# Shaping a minibinder against a Deinococcus Knr4/Smi1-like protein

Our target was a Knr4/Smi1-like domain-containing protein from Deinococcus.

Target sequence: MNEELPLQAVLERIDAWYAQHAPAIHATLRPGATEADLDALEQHTGLPLPDAFRTLYKWHDGQNWDVGGMFGLVFFTVADIKSEWLTWQGIAEEMPEVAEEWDYMPSLSHPPHAIREVYCSKQWLGFLSDDLGNLIALDFDPGSAGAVGQIITFGSDEEDKYVLASSLTAFLHEYWKRLQTDRASVIFQPPSGILQETWSVRLHDHDGSSDLKGGRITDLFPGFRTDAESSPV

We began with a helical minibinder of 87 residues.

Starting binder: SEEEKFEELREKLEEAMERLPGDNENIRALREELEELIEGLGDMTPEEFKEALKILQRLRRFPEVDRENIDYMRDLLFEAARANRER

Structure prediction before any mutation:
Amino acid sequence: MNEELPLQAVLERIDAWYAQHAPAIHATLRPGATEADLDALEQHTGLPLPDAFRTLYKWHDGQNWDVGGMFGLVFFTVADIKSEWLTWQGIAEEMPEVAEEWDYMPSLSHPPHAIREVYCSKQWLGFLSDDLGNLIALDFDPGSAGAVGQIITFGSDEEDKYVLASSLTAFLHEYWKRLQTDRASVIFQPPSGILQETWSVRLHDHDGSSDLKGGRITDLFPGFRTDAESSPV
Amino acid sequence: SEEEKFEELREKLEEAMERLPGDNENIRALREELEELIEGLGDMTPEEFKEALKILQRLRRFPEVDRENIDYMRDLLFEAARANRER
């Protein structure tokens, strides 16, 4: 039986996997952030950072030169998180017509009632990004069917928003589970338009495919969203 | 006038873009796209504002780029959006 590892041990295993299988990505990882850096982020955003988030960022403070992420996306530094948060806050405060013109009120929460059905919120702390304005975030103000600290998608192209996990810890454990079963490929993507060339780690779906069939950020996390509403109580 | 306000904002944005490093092809490509968007600053659509903000975020990731300059340009875009809303 696989015992449930402490989060630090999960991160060390993900680290070793990337060092072996995706060394170009691994080489871009920064040293860990300090507690002072994390305290400053918490004070600036007013969002109480979970212990798991602090553990993640003390492991590595994101990446230099975004050639691909530890999680298939750009792994933001603390500085990037703050800047991105300020941009989304600015959209909400200075561009209400942008929010209203995007807001024809489709059903945006998957599962229903888990995520507030708004374009953006200062209660969403994005920390992974596709560099196209779409993000994976901690959600600090979920709907009645969600959990505080749940992992969600949101962004410019994410009118439909998805819960990927009930917590950052659950998200990272599932990610490691997928990597350790040889259900991933390392893909080189040549430059395209304004996008730089990248390396990406692509998790395989149930059929063993690494194709991004829907063209959505959730395609990088196959099977995560269909199980997200199932939290042990 | 409102037109004078948008011209002033565009000039500040163009001045800030001149501070971007000139020797990186990827930075130049992003700068050129941003320049085309801000030519119509007072008439930018919601999609064009979104695209301009995405360009700034990408520029911010280059280590040779001054992140304070990028944040300044972002604030200018928000000022333009506010001015557009108020007319």

The site centered on a helical stretch of the target, from A79 to E101, and the loops around it. Acidic residues such as D80, E84 and E94 lay alongside nonpolar ones such as I91 and M95, and the binder faced them mainly with helices 3 and 4. Every structure and outcome here was computed, and none was measured at the bench.

Each mutant was built on the current lead, the best design up to that point, and compared with it.

## A81→E and R82→E

We first changed two neighbors in binder helix 4, A81→E and R82→E, and the pair was computed to be highly unfavorable. A81 had only grazed the target's E94 and M95, while R82 had formed a salt bridge with E94. The mutant had no reliable docked structure. Putting acids beside E94 plausibly turned attraction into repulsion, though neither mutation could be blamed alone.

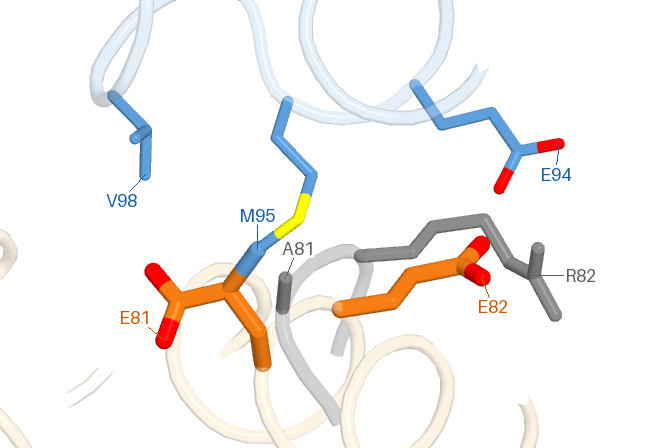
The binder's A81→E and R82→E near target E94, M95 and V98, with old side chains in gray, new ones in orange and target residues in blue. In every panel, a dashed line is a polar contact in that particular model; the text goes by what most predictions agree on, which may be fewer bonds.

## R60→F

With R60→F, in helix 3, predicted binding was much stronger. The arginine had made a salt bridge to target D80 and a hydrogen bond to S83. The phenylalanine lay against A79, D80 and S83 instead. Nearby, binder Q57 gained a hydrogen bond and packing with S83, and binder R61 settled against D80.

Even beside an acid, then, a flat ring covering the helix surface apparently served better than a charge. This mutant became the current lead.

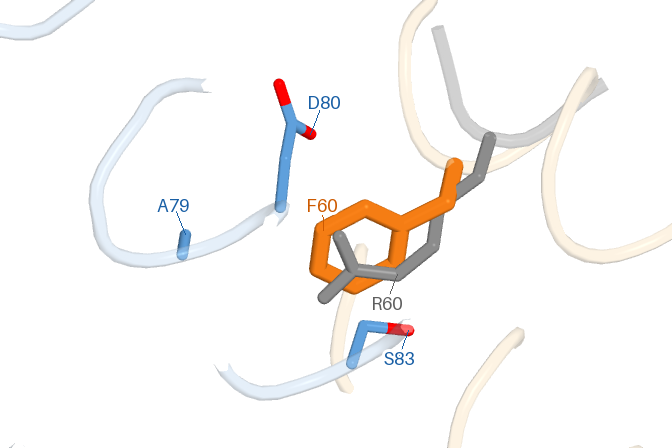
R60→F beside target A79, D80 and S83.

## N26→R and F49→R

Next came N26→R in helix 2 with F49→R in helix 3, a combination predicted to be advantageous. N26 had scarcely reached target Q196, whereas the longer arginine packed against it and made a hydrogen bond. R49 preserved the phenylalanine's contact with target M95 and added a salt bridge to E97.

Arginine offers both reach and positive charge, which probably suited this acidic surface. We could not divide the credit, and both mutations were carried forward.

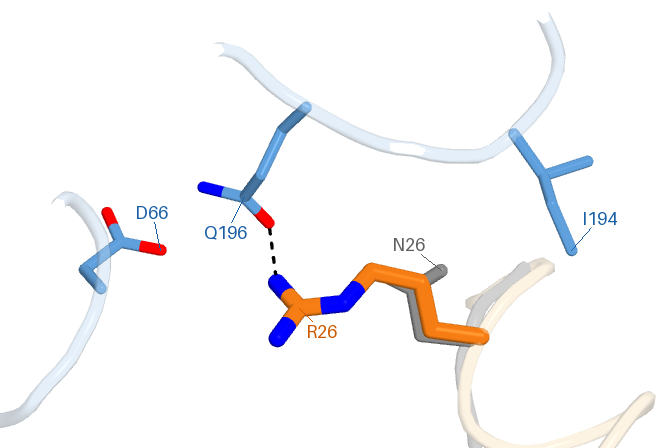
N26→R with target D66, I194 and Q196.

## K50→V

Predicted binding was stronger when helix 3 received K50→V. The lysine had rested on target V98 and hydrogen-bonded to Y119, while valine merely brushed those residues, along with I91, M95 and S156.

The new bonds appeared elsewhere: binder K54 hydrogen-bonded to target S156, and binder R61 formed a salt bridge with E84. Perhaps a compact side chain let the whole helix seat better. The current lead now included V50.

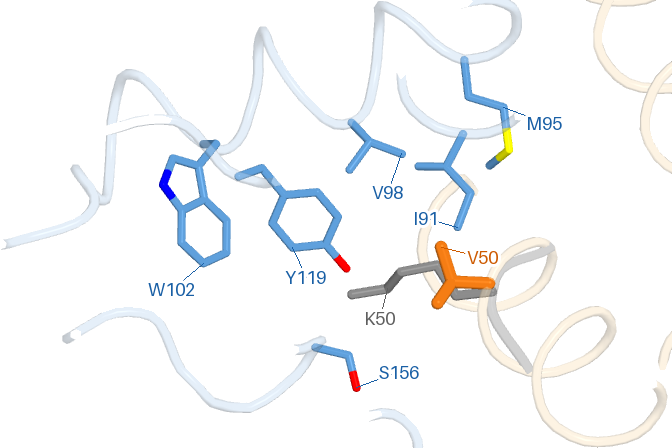
K50→V among target I91, M95, V98, W102, Y119 and S156.

## R61→Y

R61→Y, further along helix 3, was computed to be unfavorable. The arginine had lain against target F76 and D80 and formed salt bridges with E84 and D131. Tyrosine kept that packing, added W65 and hydrogen-bonded to E84, but gave up the salt bridges.

Other contacts shifted too, with binder R67 pairing with target D80 and binder K54 losing its packing against L132. The rigid ring may have displaced its neighbors, though the contacts did not settle the cause. We kept R61.

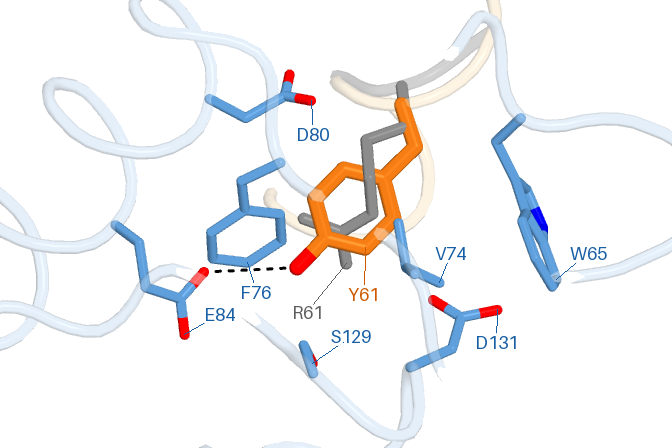
R61→Y amid target W65, V74, F76, D80, E84, S129 and D131.

## Q57→Y and R85→Y

Introducing Q57→Y in helix 3 and R85→Y in helix 4 was predicted to be severely damaging. Q57 had packed and hydrogen-bonded against target S83, E84 and T87. R85 had touched P96 and held E94 through both a salt bridge and a backbone hydrogen bond.

The model could no longer place the binder with confidence. Either ring might have disrupted those closely fitted polar contacts, and neither was kept.

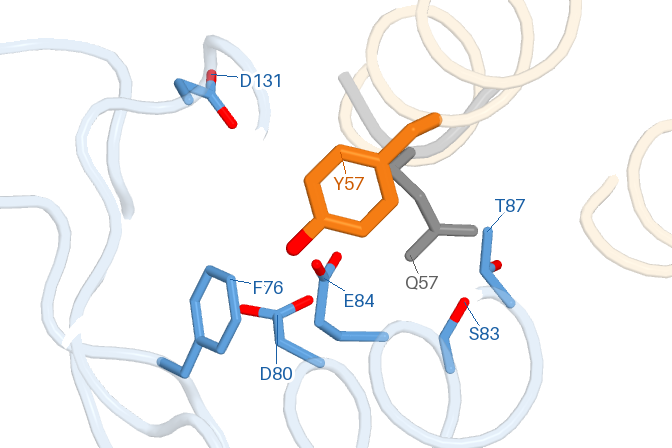
Q57→Y near target F76, D80, S83, E84, T87 and D131.

## F78→L

For F78→L, in helix 4, predicted binding was far weaker. The phenylalanine had spread across target T87, G90, I91, E94 and M95. Leucine retained only G90, and binder R26 also lost its hydrogen bond to Q196.

Glycine has no side chain, so it leaves a shallow hollow on a helix. A broad ring seemed able to cover that hollow and its rim, where leucine fell short. F78 stayed.

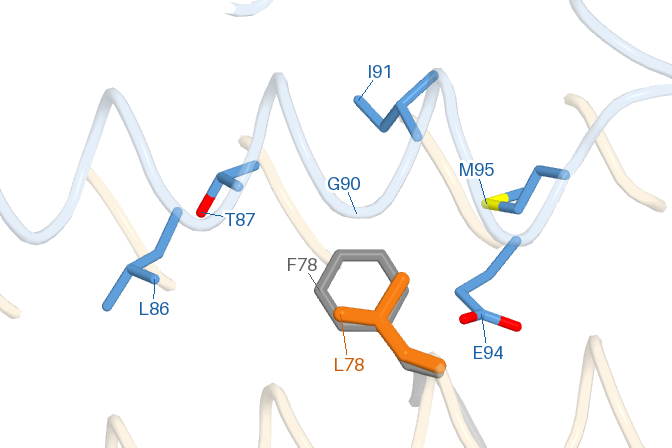
F78→L over target L86, T87, G90, I91, E94 and M95.

## R74→A

R74→A, a turn earlier in helix 4, was computed to be strongly unfavorable. The arginine had hydrogen-bonded to target S83 and packed along L86 and T87. With alanine, no dependable binding arrangement emerged. A methyl group could presumably replace neither the long stem nor the polar tip, so we retained R74.

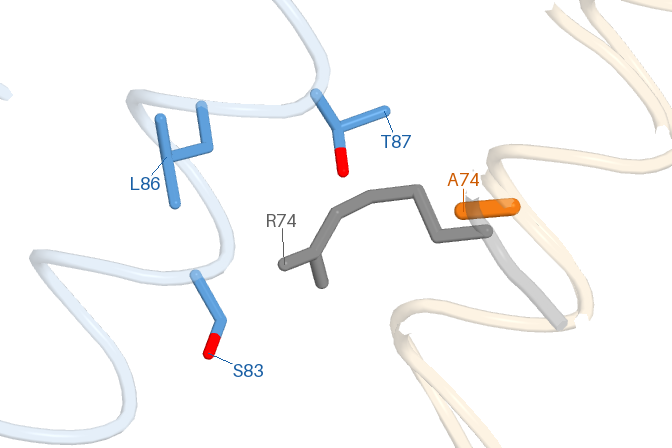
R74→A opposite target S83, L86 and T87.

## R61→D

Back in helix 3, R61→D made predicted binding much weaker. Aspartate touched target W65 but lost arginine's packing on F76 and D80 and its salt bridges, and it put a negative charge near D131. Binder Q57 also slipped off T87. Short reach and repulsion probably both contributed, and the current lead stood.

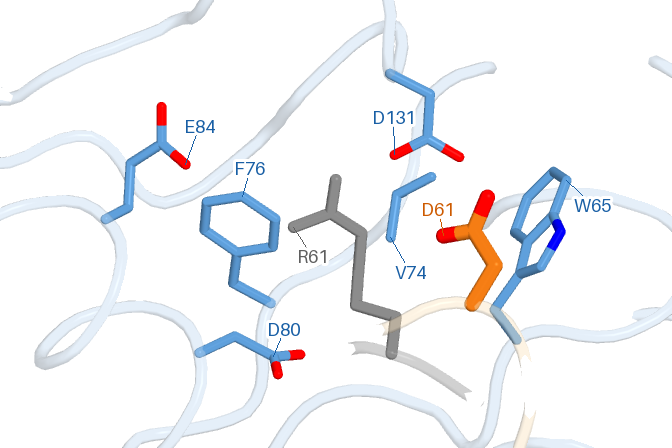
R61→D with target W65, V74, F76, D80, E84 and D131.

## V50→Y

The helix 3 mutation V50→Y was predicted to be very damaging. Valine had sat lightly against target I91, M95, V98, Y119 and S156, and with tyrosine the docking became uncertain. That space had accepted a flexible lysine and favored a small valine, so a large, stiff ring likely crowded it. We stayed with V50.

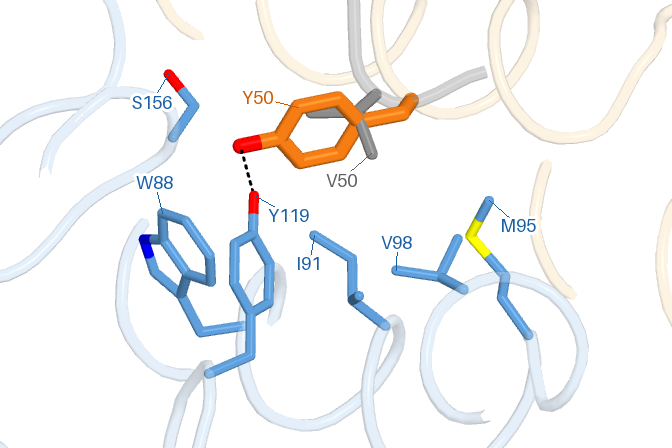
V50→Y near target W88, I91, M95, V98, Y119 and S156.

## V50→Y and R61→Y

Together, V50→Y and R61→Y were computed to be highly unfavorable. The mutant replaced both the small valine near target V98 and the arginine bridging E84 and D131, and it yielded no trustworthy complex. The result resembled V50→Y alone, with no sign of rescue by the second tyrosine, and we set it aside.

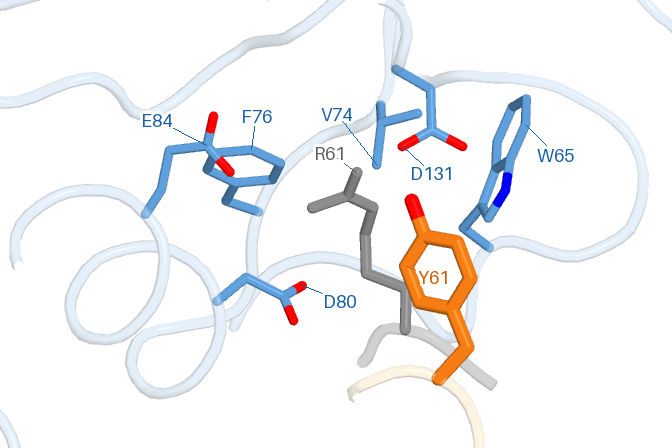
R61→Y, with the mutant laid onto the earlier design's pose, beside target W65, V74, F76, D80, E84 and D131.

## P46→F and R82→F

P46→F in helix 3 and R82→F in helix 4 were predicted to be tolerated, with essentially no net change. P46 had touched target E97 and V98, while F46 reached a largely nonpolar patch of I91, M95, V98, W102 and Y119. F82 lost the salt bridge to E94 and made no lasting target contact, but binder R49 paired with E94 instead, leaving M95.

Gains and losses may have canceled, although the pair could not show that. The current lead was unchanged.

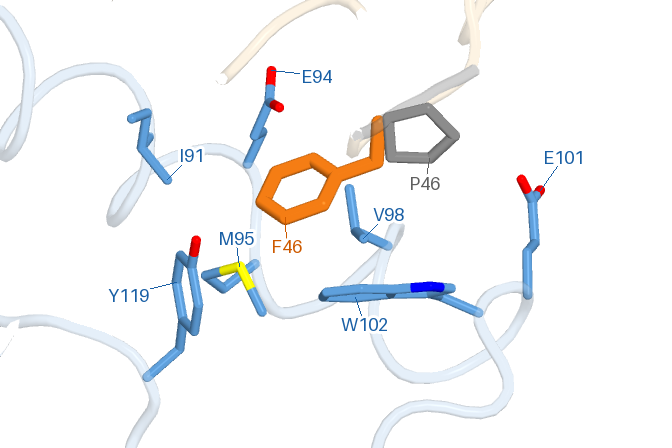
P46→F among target I91, E94, M95, V98, E101, W102 and Y119.

## R26→Y

Predicted binding was far weaker after R26→Y in helix 2. In the current lead, R26 had formed a salt bridge with target D66 as well as its contacts with Q196. Tyrosine exchanged these for packing on L195. Farther away, binder F60 lost contact with D80, and R61 lost its bridge to E84. The arginine thus appeared to help position the whole binder, and it remained.

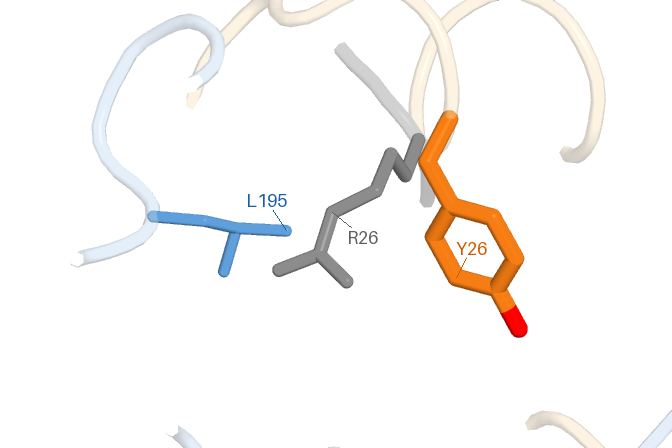
R26→Y beside target L195, with the old binder laid onto the new pose.

## R61→M

R61→M, in helix 3, left predicted binding about the same. Methionine lost the salt bridges to target E84 and D131 but still packed on F76 and D80. Binder Q57 gained a hydrogen bond to the D80 backbone and lost its packing on T87.

Taken with tyrosine and aspartate, this suggested that a long, flexible chain mattered more here than positive charge. With no clear gain, we kept R61.

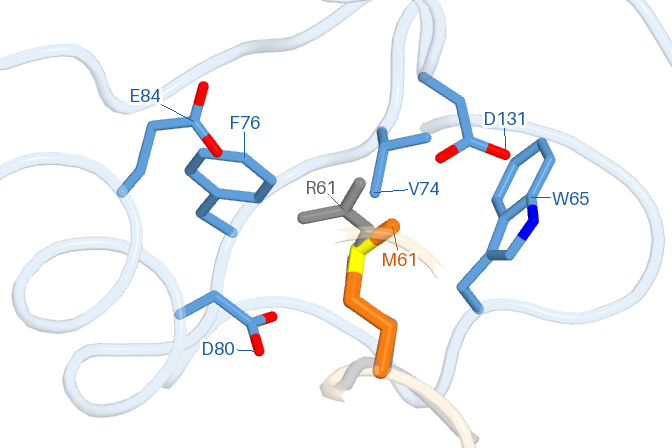
R61→M near target W65, V74, F76, D80, E84 and D131.

## E25→P and Q57→F

Pairing E25→P in helix 2 with Q57→F in helix 3 was computed to be unfavorable. Position 25 only skimmed target I194 with either side chain. F57 packed against F76, D80, S83 and E84 but could not supply glutamine's hydrogen bonds, and binder F60 and R61 both lost contacts.

The ring may have crowded its neighbors, but proline can also disturb a helix, so the cause remained open. Neither mutation was adopted.

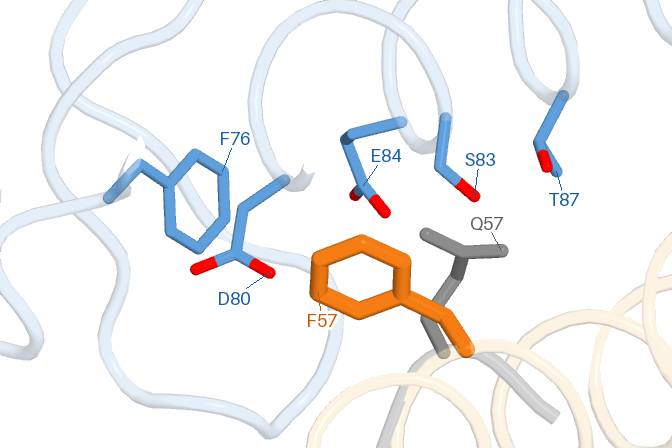
Q57→F against target F76, D80, S83, E84 and T87.

## What this target wants from a binder

The best design overall carried N26→R, F49→R, K50→V and R60→F. Its interface was modelled with confidence, and its predicted binding was much stronger than that of the starting binder.

Final binder: SEEEKFEELREKLEEAMERLPGDNERIRALREELEELIEGLGDMTPEERVEALKILQRLFRFPEVDRENIDYMRDLLFEAARANRER

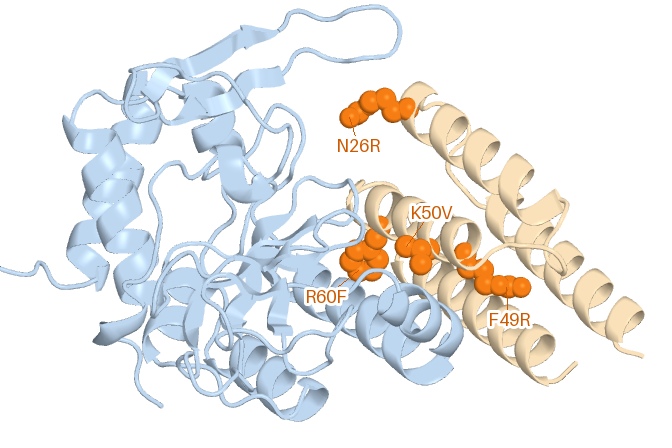
The whole final complex, with the target in pale blue, the binder in pale orange and side chains that differ from the start as orange spheres.

The predictions favored aromatic rings lying on the target's helix, with binder F60 over A79 to S83 and F78 around G90. They favored arginine at binder position 26, reaching D66 and Q196, and at 74, along S83, L86 and T87. Position 50 did best with a small side chain, and 61 with a long, flexible one, charged or not. Evidence for Q57 and for arginines at 49, 82 and 85 was less direct, since these changed only in pairs.

The predictions argued against adding acids near target E94 or D131, shrinking binder F78 or R74, and placing tyrosine at binder positions 26, 50 or 61.